# Designing a minibinder for biotin carboxyl carrier protein

The target is the biotin carboxyl carrier protein from Pseudomonadota, which carries biotin between the active sites of acetyl-CoA carboxylase. The site spans its N-terminal helix and neighboring strand, together with a strand and loops of its C-terminal domain.

Target sequence: MDLSNDDIFKIVKIIEASGYDEVRLEVGDFKIHVRKHADGDAAVMPSGIAERRPLPSAPPPSPPPQEPPARSAAEEAPPDGAVVVRSPMLGTFYRAPSPGEKPFVEVGAKVVSDDTLCLVEVMKLFNSIKAGVSGTVVKILAENAAMVEHGQPLMYIRPD

The binder has 90 residues and meets the site with three helices and two strands.

Starting sequence: GNPIIDALEILLEFVRKNFDPDVLSDEIFDRYFGKNAIHEFYYRDEGGRMIRLLFNYRRPEPAPRSELLERKKTFIDLLKELLEIFKRNQ

Structure prediction before any mutation:
Amino acid sequence: MDLSNDDIFKIVKIIEASGYDEVRLEVGDFKIHVRKHADGDAAVMPSGIAERRPLPSAPPPSPPPQEPPARSAAEEAPPDGAVVVRSPMLGTFYRAPSPGEKPFVEVGAKVVSDDTLCLVEVMKLFNSIKAGVSGTVVKILAENAAMVEHGQPLMYIRPD
Amino acid sequence: GNPIIDALEILLEFVRKNFDPDVLSDEIFDRYFGKNAIHEFYYRDEGGRMIRLLFNYRRPEPAPRSELLERKKTFIDLLKELLEIFKRNQ
Repeated sequence: MDLSNDDIFKIVKIIEASGYDEVRLEVGDFKIHVRKHADGDAAVMPSGIAERRPLPSAPPPSPPPQEPPARSAAEEAPPDGAVVVRSPMLGTFYRAPSPGEKPFVEVGAKVVSDDTLCLVEVMKLFNSIKAGVSGTVVKILAENAAMVEHGQPLMYIRPD
Repeated sequence: GNPIIDALEILLEFVRKNFDPDVLSDEIFDRYFGKNAIHEFYYRDEGGRMIRLLFNYRRPEPAPRSELLERKKTFIDLLKELLEIFKRNQ
């Protein structure tokens, strides 16, 4: 897919009008990265840079419902001061971008606000759940490939 | 078809149907449209291609619900305008 310079200019104008600070649209080698910056070193037009996190791969619908253990009724109290990361919606929880890949985080991992903790899949769309704070993952409550409910605790993070 | 178009259409439908202010708690709605919101989505097409969509909206202050609703509308409008550009290149 090739966009003209006029199309790229229109995309930049649309993003500026929206108030969004950064937009990325990526598929394979095709990448559009538009970023606004307040201090005058604004990147006007991004170039393709192939620094990639691997593709998430939804596990195929797991055949037998693995008992969703500790799925809902057994919410443990968070440690003092911990931030609870909750699912924004009903969906399927994944700890890794694809089966067999290393999980995004493990207990003990240090994270910053923009770090991805997990995915929740709804309607073929995988939502990356960000940490939202800087801190350390203390506990992971949801099980990989298990269904999670709206508001269900997924992880505890001890803020810095 | 064009996988970016497909991804944007799915995301647009998702946002329109799923962020209902009458159903979502204020805390969850604020997480997606409020303070320092980052929207990152992956879509996998039938050919196995992965499409990454990231929208970053950094605001350090919390916002009232009426502003969060306006931000949702703005996001929907952004998706529609992007779709128009990509569809022209079909």

All structures and outcomes described here are computed predictions, not measurements. Each mutant is built on and compared with the parent sequence, meaning the best design so far. Residues belong to the binder unless marked as the target's.

1. What happens when R31Y replaces a helix 2 arginine that hydrogen-bonds to the backbone of target K130, and L53E replaces a strand 2 leucine that grazes target R24 and L25? The pair is predicted to weaken binding greatly. No reliable pose emerges, so the new contacts are unknown and either substitution could be responsible.

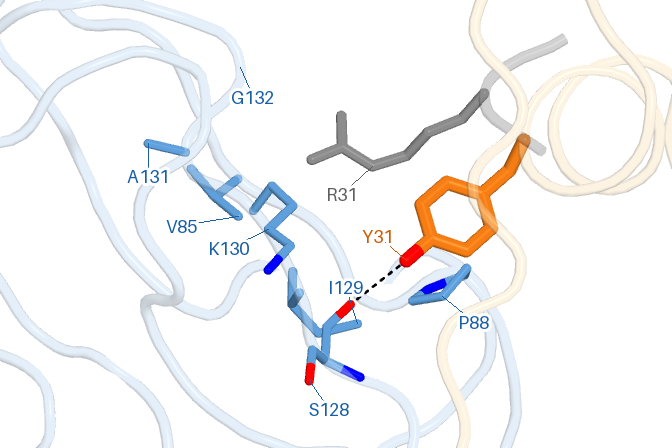
R31Y is shown near target K130 and A131, with the old side chain gray, the new one orange and target residues blue. Here and below, any dashes link polar atoms that lie close in one sampled model; the text counts only contacts that most of the models share.

2. Y42, on strand 1, rests against target P56 and pairs its backbone with target F126. How does Y42L fare alongside L53N, at the lightly touching leucine? Binding is predicted to weaken sharply, and the binder cannot be placed with confidence. Both polar replacements of L53 accompany this result, so the leucine may support the binder's fold, though neither is tested alone.

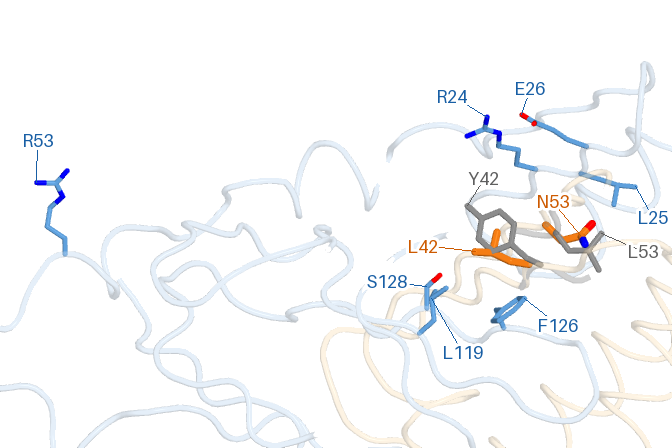
Y42L and L53N are shown with target R24, L25, E26 and F126.

3. What about R31F, at the arginine bonded to target K130, with F55Y, where strand 2 meets target Y20 and V23? This mutant is predicted to weaken binding greatly. F31 loses the hydrogen bond and only brushes target I129, while Y55 keeps target Y20 but loses target V23. The missing bond, or a hydroxyl in a nonpolar spot, could explain it.

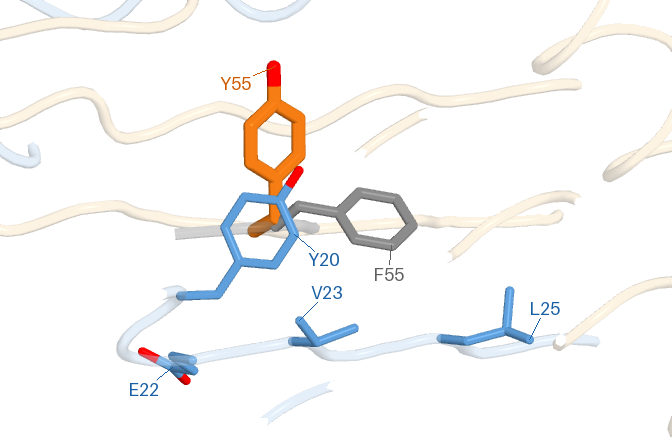
F55Y is shown beside target Y20, V23 and L25.

4. Loop residue D20 has no lasting target contact, while N56 on strand 2 pairs with the backbone of target D21 and E22 and also hydrogen-bonds to the latter's side chain. What do D20G and N56R do? They are predicted to strengthen binding, and both enter the parent sequence. R56 keeps the backbone pairing and adds salt bridges to target E22 and D114. Matching this acidic patch is a likely reason, although G20 may contribute.

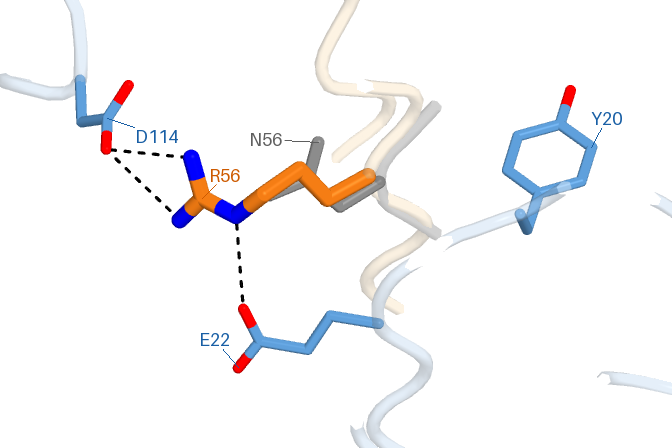
N56R is shown with target Y20, E22 and D114.

5. Loop residue L24 skims target P88 and H150, and R71 on helix 3 skims target Y20. What comes of the aromatic substitutions L24F and R71W? The prediction is weaker binding. W71 packs against and hydrogen-bonds to target Y20, and F24 remains marginal, but F19 loses target M89 and L78 loses target I15. The rings may displace useful packing.

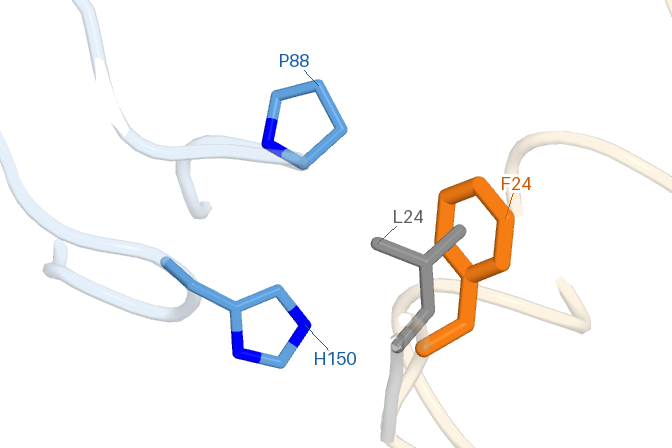
L24F is shown near target P88 and H150.

6. E27 on helix 2 forms a salt bridge with target R86, and R88 on helix 3 forms one with target D7 while sitting near the like-charged target K10. How do E27M and R88V fare? They are predicted to weaken binding. M27 hardly reaches target R86, and V88 has no steady partner. Losing both bridges probably outweighs any relief from repulsion.

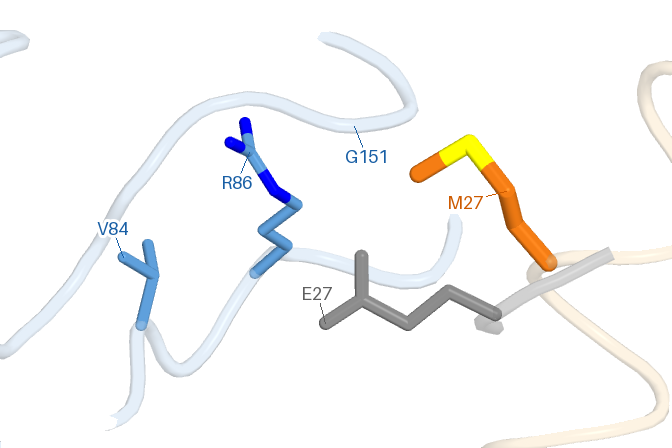
E27M is shown with target V84, R86 and G151.

7. I38 on strand 1 lies against target D114 and K130. R52 on strand 2 touches target L55 and forms a salt bridge with target E26, close to target R24. What follows from I38A and R52V? Binding is predicted to weaken. A38 scarcely reaches its partners, and V52 keeps its backbone pairing without the bridge. The shorter side chains likely give up useful packing and charge attraction.

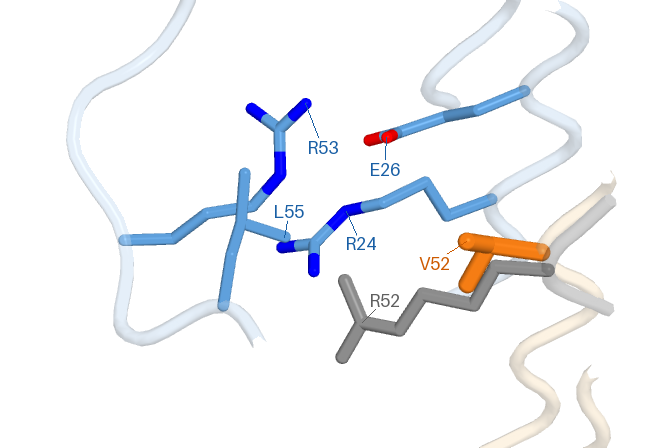
R52V is shown among target R24, E26 and L55.

8. F41 on strand 1 contacts target L125 and N127, R56 bridges target E22 and D114, and F75 on helix 3 contacts target Y20. What is the effect of F41W, R56H and F75L? Together they are predicted to weaken binding. W41 adds target M89, but H56 loses its salt bridges and backbone pairing, and L75 loses steady contact. Those losses plausibly dominate.

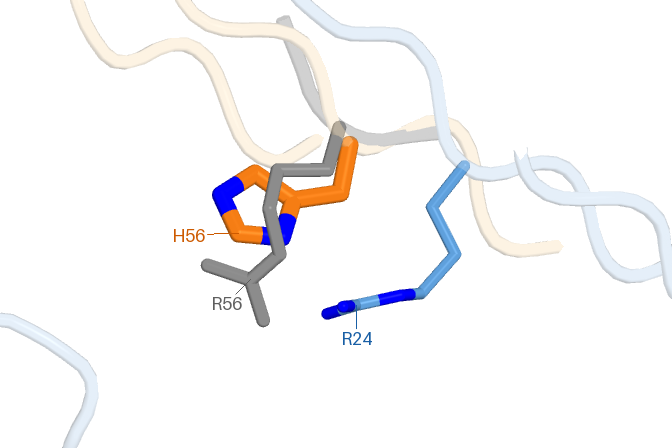
R56H is shown near target R24, with the old binder overlaid on the new pose.

9. E40 on strand 1 hydrogen-bonds to target S128 and forms a salt bridge with target K130. Y57 ends strand 2 against target G19 and Y20, and loop residue R58 holds target D21. How does the complex respond to E40Y, Y57I and R58H? Predicted binding weakens drastically, with no dependable pose. Tyrosine cannot supply the charge of E40, but the three effects cannot be separated.

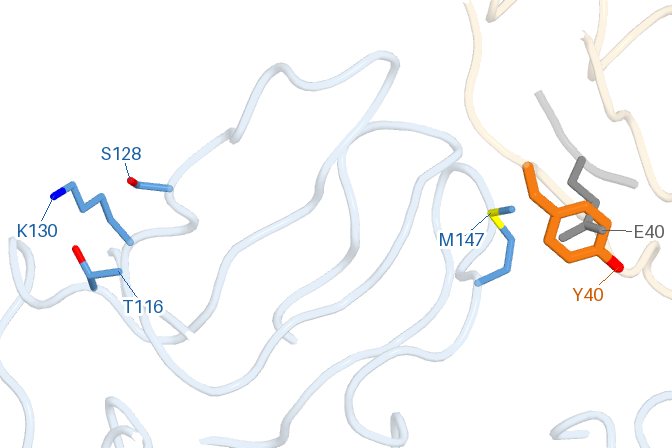
E40Y is shown with target T116, S128 and K130.

10. L11 on helix 1 only grazes target L125, as L24 does target P88 and H150. What do L11W and L24M bring? They are predicted to weaken binding greatly. W11 now packs against target L125 and M24 against target H150, while I4 loses target F30 and L78 loses target I15. Tryptophan might crowd the helix, but the contacts do not explain so large a drop.

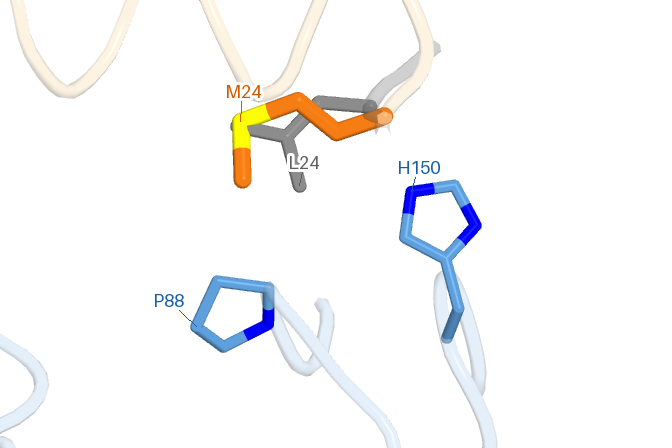
L24M is shown beside target P88 and H150.

11. Suppose L24E puts a charge near target P88 and H150, while R56K changes the residue bridging target E22 and D114. What then? Binding is predicted to weaken substantially. K56 keeps the backbone pairing but neither bridge, and E24 has no steady contact. Nearby, E27 loses its bridge to target R86. Lysine may lack arginine's reach, and glutamate may unsettle the approach to helix 2.

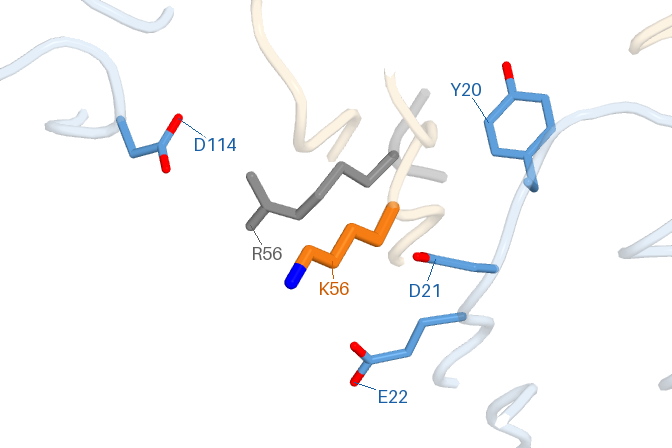
R56K is shown with target D21, E22 and D114.

12. I4 on helix 1 sits against target M1, V27 and F30, and F75 against target Y20. Where do I4F and F75Y lead? This mutant is predicted to strengthen binding and becomes the parent sequence. F4 keeps the old partners and adds target L25 and E26, while Y75 stays on target Y20. Fuller coverage of a largely nonpolar patch is a plausible cause, though neither substitution is isolated.

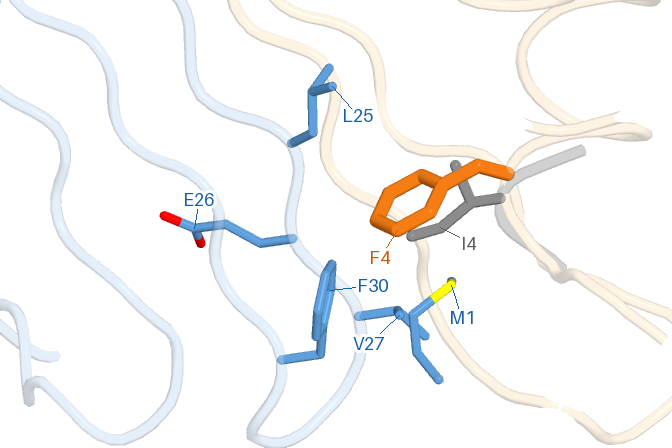
I4F is shown among target M1, L25, E26, V27 and F30.

13. With F4 on that patch, E27 bridged to target R86 and R31 bonded to target K130, what results from F4Y, E27I and R31A? The trio is predicted to weaken binding severely. Y4 gains hydrogen bonds to the target backbone but loses target M1, and I27 and A31 make only glancing contacts. Losing the polar links of helix 2, or burying a hydroxyl, may be costly.

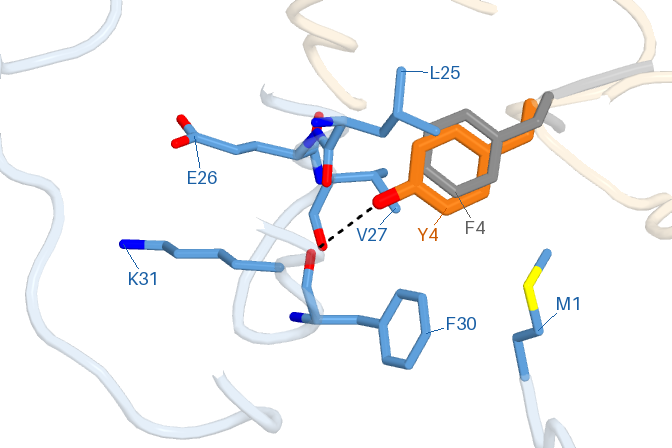
F4Y is shown with target M1, L25, V27 and F30.

14. L11 brushes target L125, and Y42 now lies against target L55 and F126. What do L11V and Y42F do? They are predicted to leave binding essentially unchanged, so the parent sequence stays. V11 packs against target L125, and F42 rests on target P56 while keeping its backbone pairing with target F126. The tyrosine hydroxyl appears dispensable here.

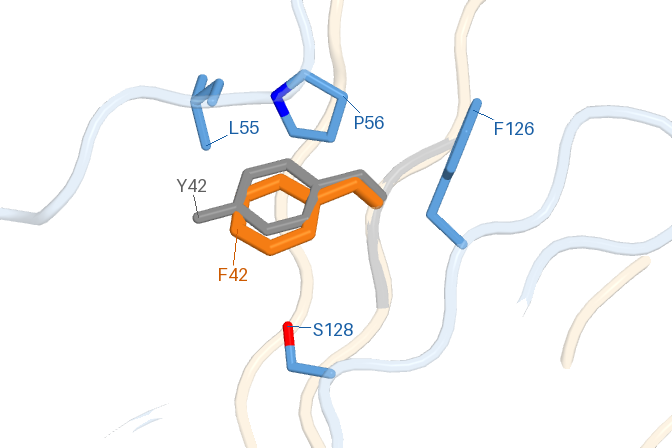
Y42F is shown near target L55, P56 and F126.

15. L54 on strand 2 lies across target E22 and R24. Loop residue R59 bonds to the backbone of target G19 and forms a salt bridge with target D21. How do L54W and R59T compare? Binding is predicted to weaken. W54 gains no partners, and T59 has no stable contact. The lost arginine interactions may matter, even though R58 picks up a bridge to target D21.

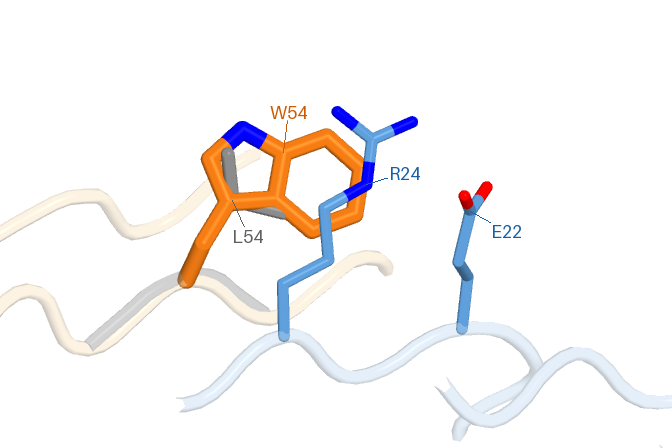
L54W is shown beside target E22 and R24.

16. What if R58L replaces the arginine against target D21, and Y75F restores the original ring against target Y20? The pair is predicted to weaken binding. Both positions keep their contacts, which therefore offer no clear explanation. Losing positive charge near an acidic surface, or losing the hydroxyl, might be responsible.

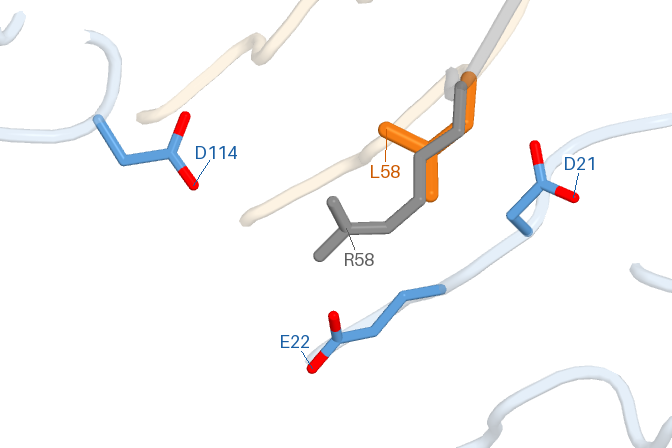
R58L is shown with target D21, E22 and D114.

17. Y32 on helix 2 covers target P88 and hydrogen-bonds to target N127, while R44 on strand 1 pairs with the backbone of target K124. What happens with Y32E and R44M? Predicted binding weakens. E32 only skims target P88, and M44 touches target A58 instead of making the backbone bond. Lost ring packing and hydrogen bonds are likely causes.

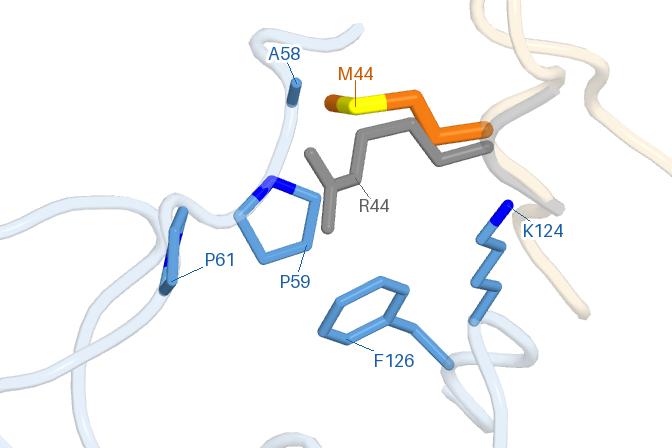
R44M is shown near target A58, P59 and K124.

18. I10 on helix 1 packs against target L125, which L11 grazes, and Y42 touches target L55 and F126. What does I10A do in company with L11V and Y42F? The mutant is predicted to strengthen binding, and all three substitutions are kept. A10 and V11 both contact target L125, and F42 stays on target F126. F14 trades target L125 for target P88, N18 gains target M89, and Y43 gains target L125. Since the other two substitutions are neutral as a pair, I10A makes the difference in this background, perhaps by letting helix 1 settle more snugly.

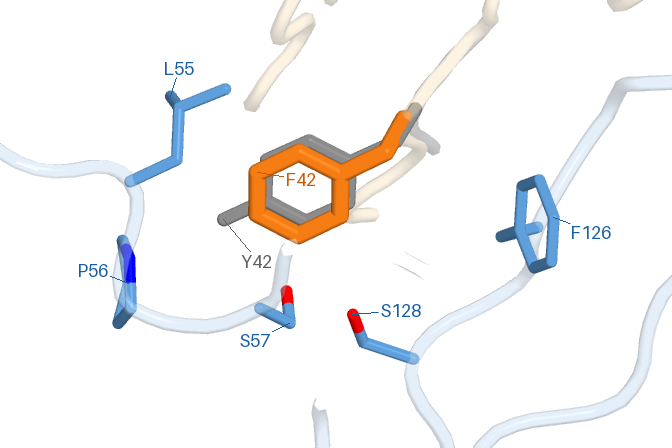
Y42F is shown with target L55, P56, F126 and S128.

This last mutant is the best design overall. It carries I4F, I10A, L11V, D20G, Y42F, N56R and F75Y, which together are predicted to strengthen binding greatly over the start.

Final sequence: GNPFIDALEAVLEFVRKNFGPDVLSDEIFDRYFGKNAIHEFFYRDEGGRMIRLLFRYRRPEPAPRSELLERKKTYIDLLKELLEIFKRNQ

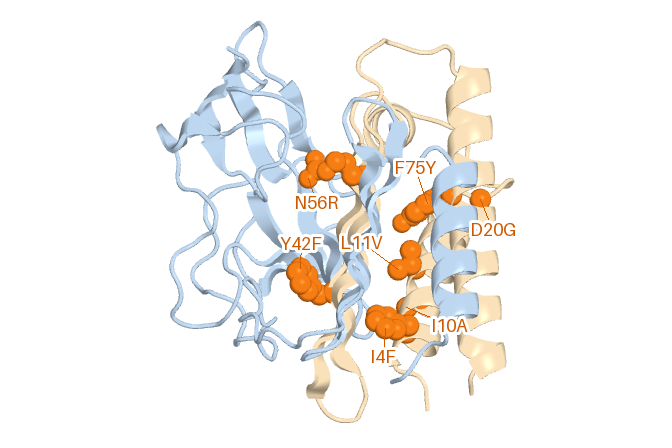
The final complex is shown with the target pale blue, the binder pale orange and side chains that differ from the start as orange spheres.

The predictions favor a binder that pairs backbones with both target strands: strand 1 along target K124 to S128, and strand 2 along target D21 to E26. Around them they favor complementary charges, with R56 facing target E22 and D114, R59 facing target D21, R52 facing target E26, E40 facing target K130 and E27 facing target R86. R31 adds hydrogen bonds to the target backbone.

On the nonpolar surfaces, the favored size depends on the spot. Phenylalanine at position 4 suits the patch around target V27 and F30, whereas small A10, alongside V11, suits target L125. Aromatic residues at 55, 57 and 75 surround target Y20. L78, L82 and I85 line the target's helix, although no mutant tests them.

The predictions argue against polar residues at 53, lysine or histidine at 56, tryptophan at 11, replacing L24, R31 or Y32, and removing salt bridges. Most of this evidence comes from combined substitutions, so the advice for any single position is provisional.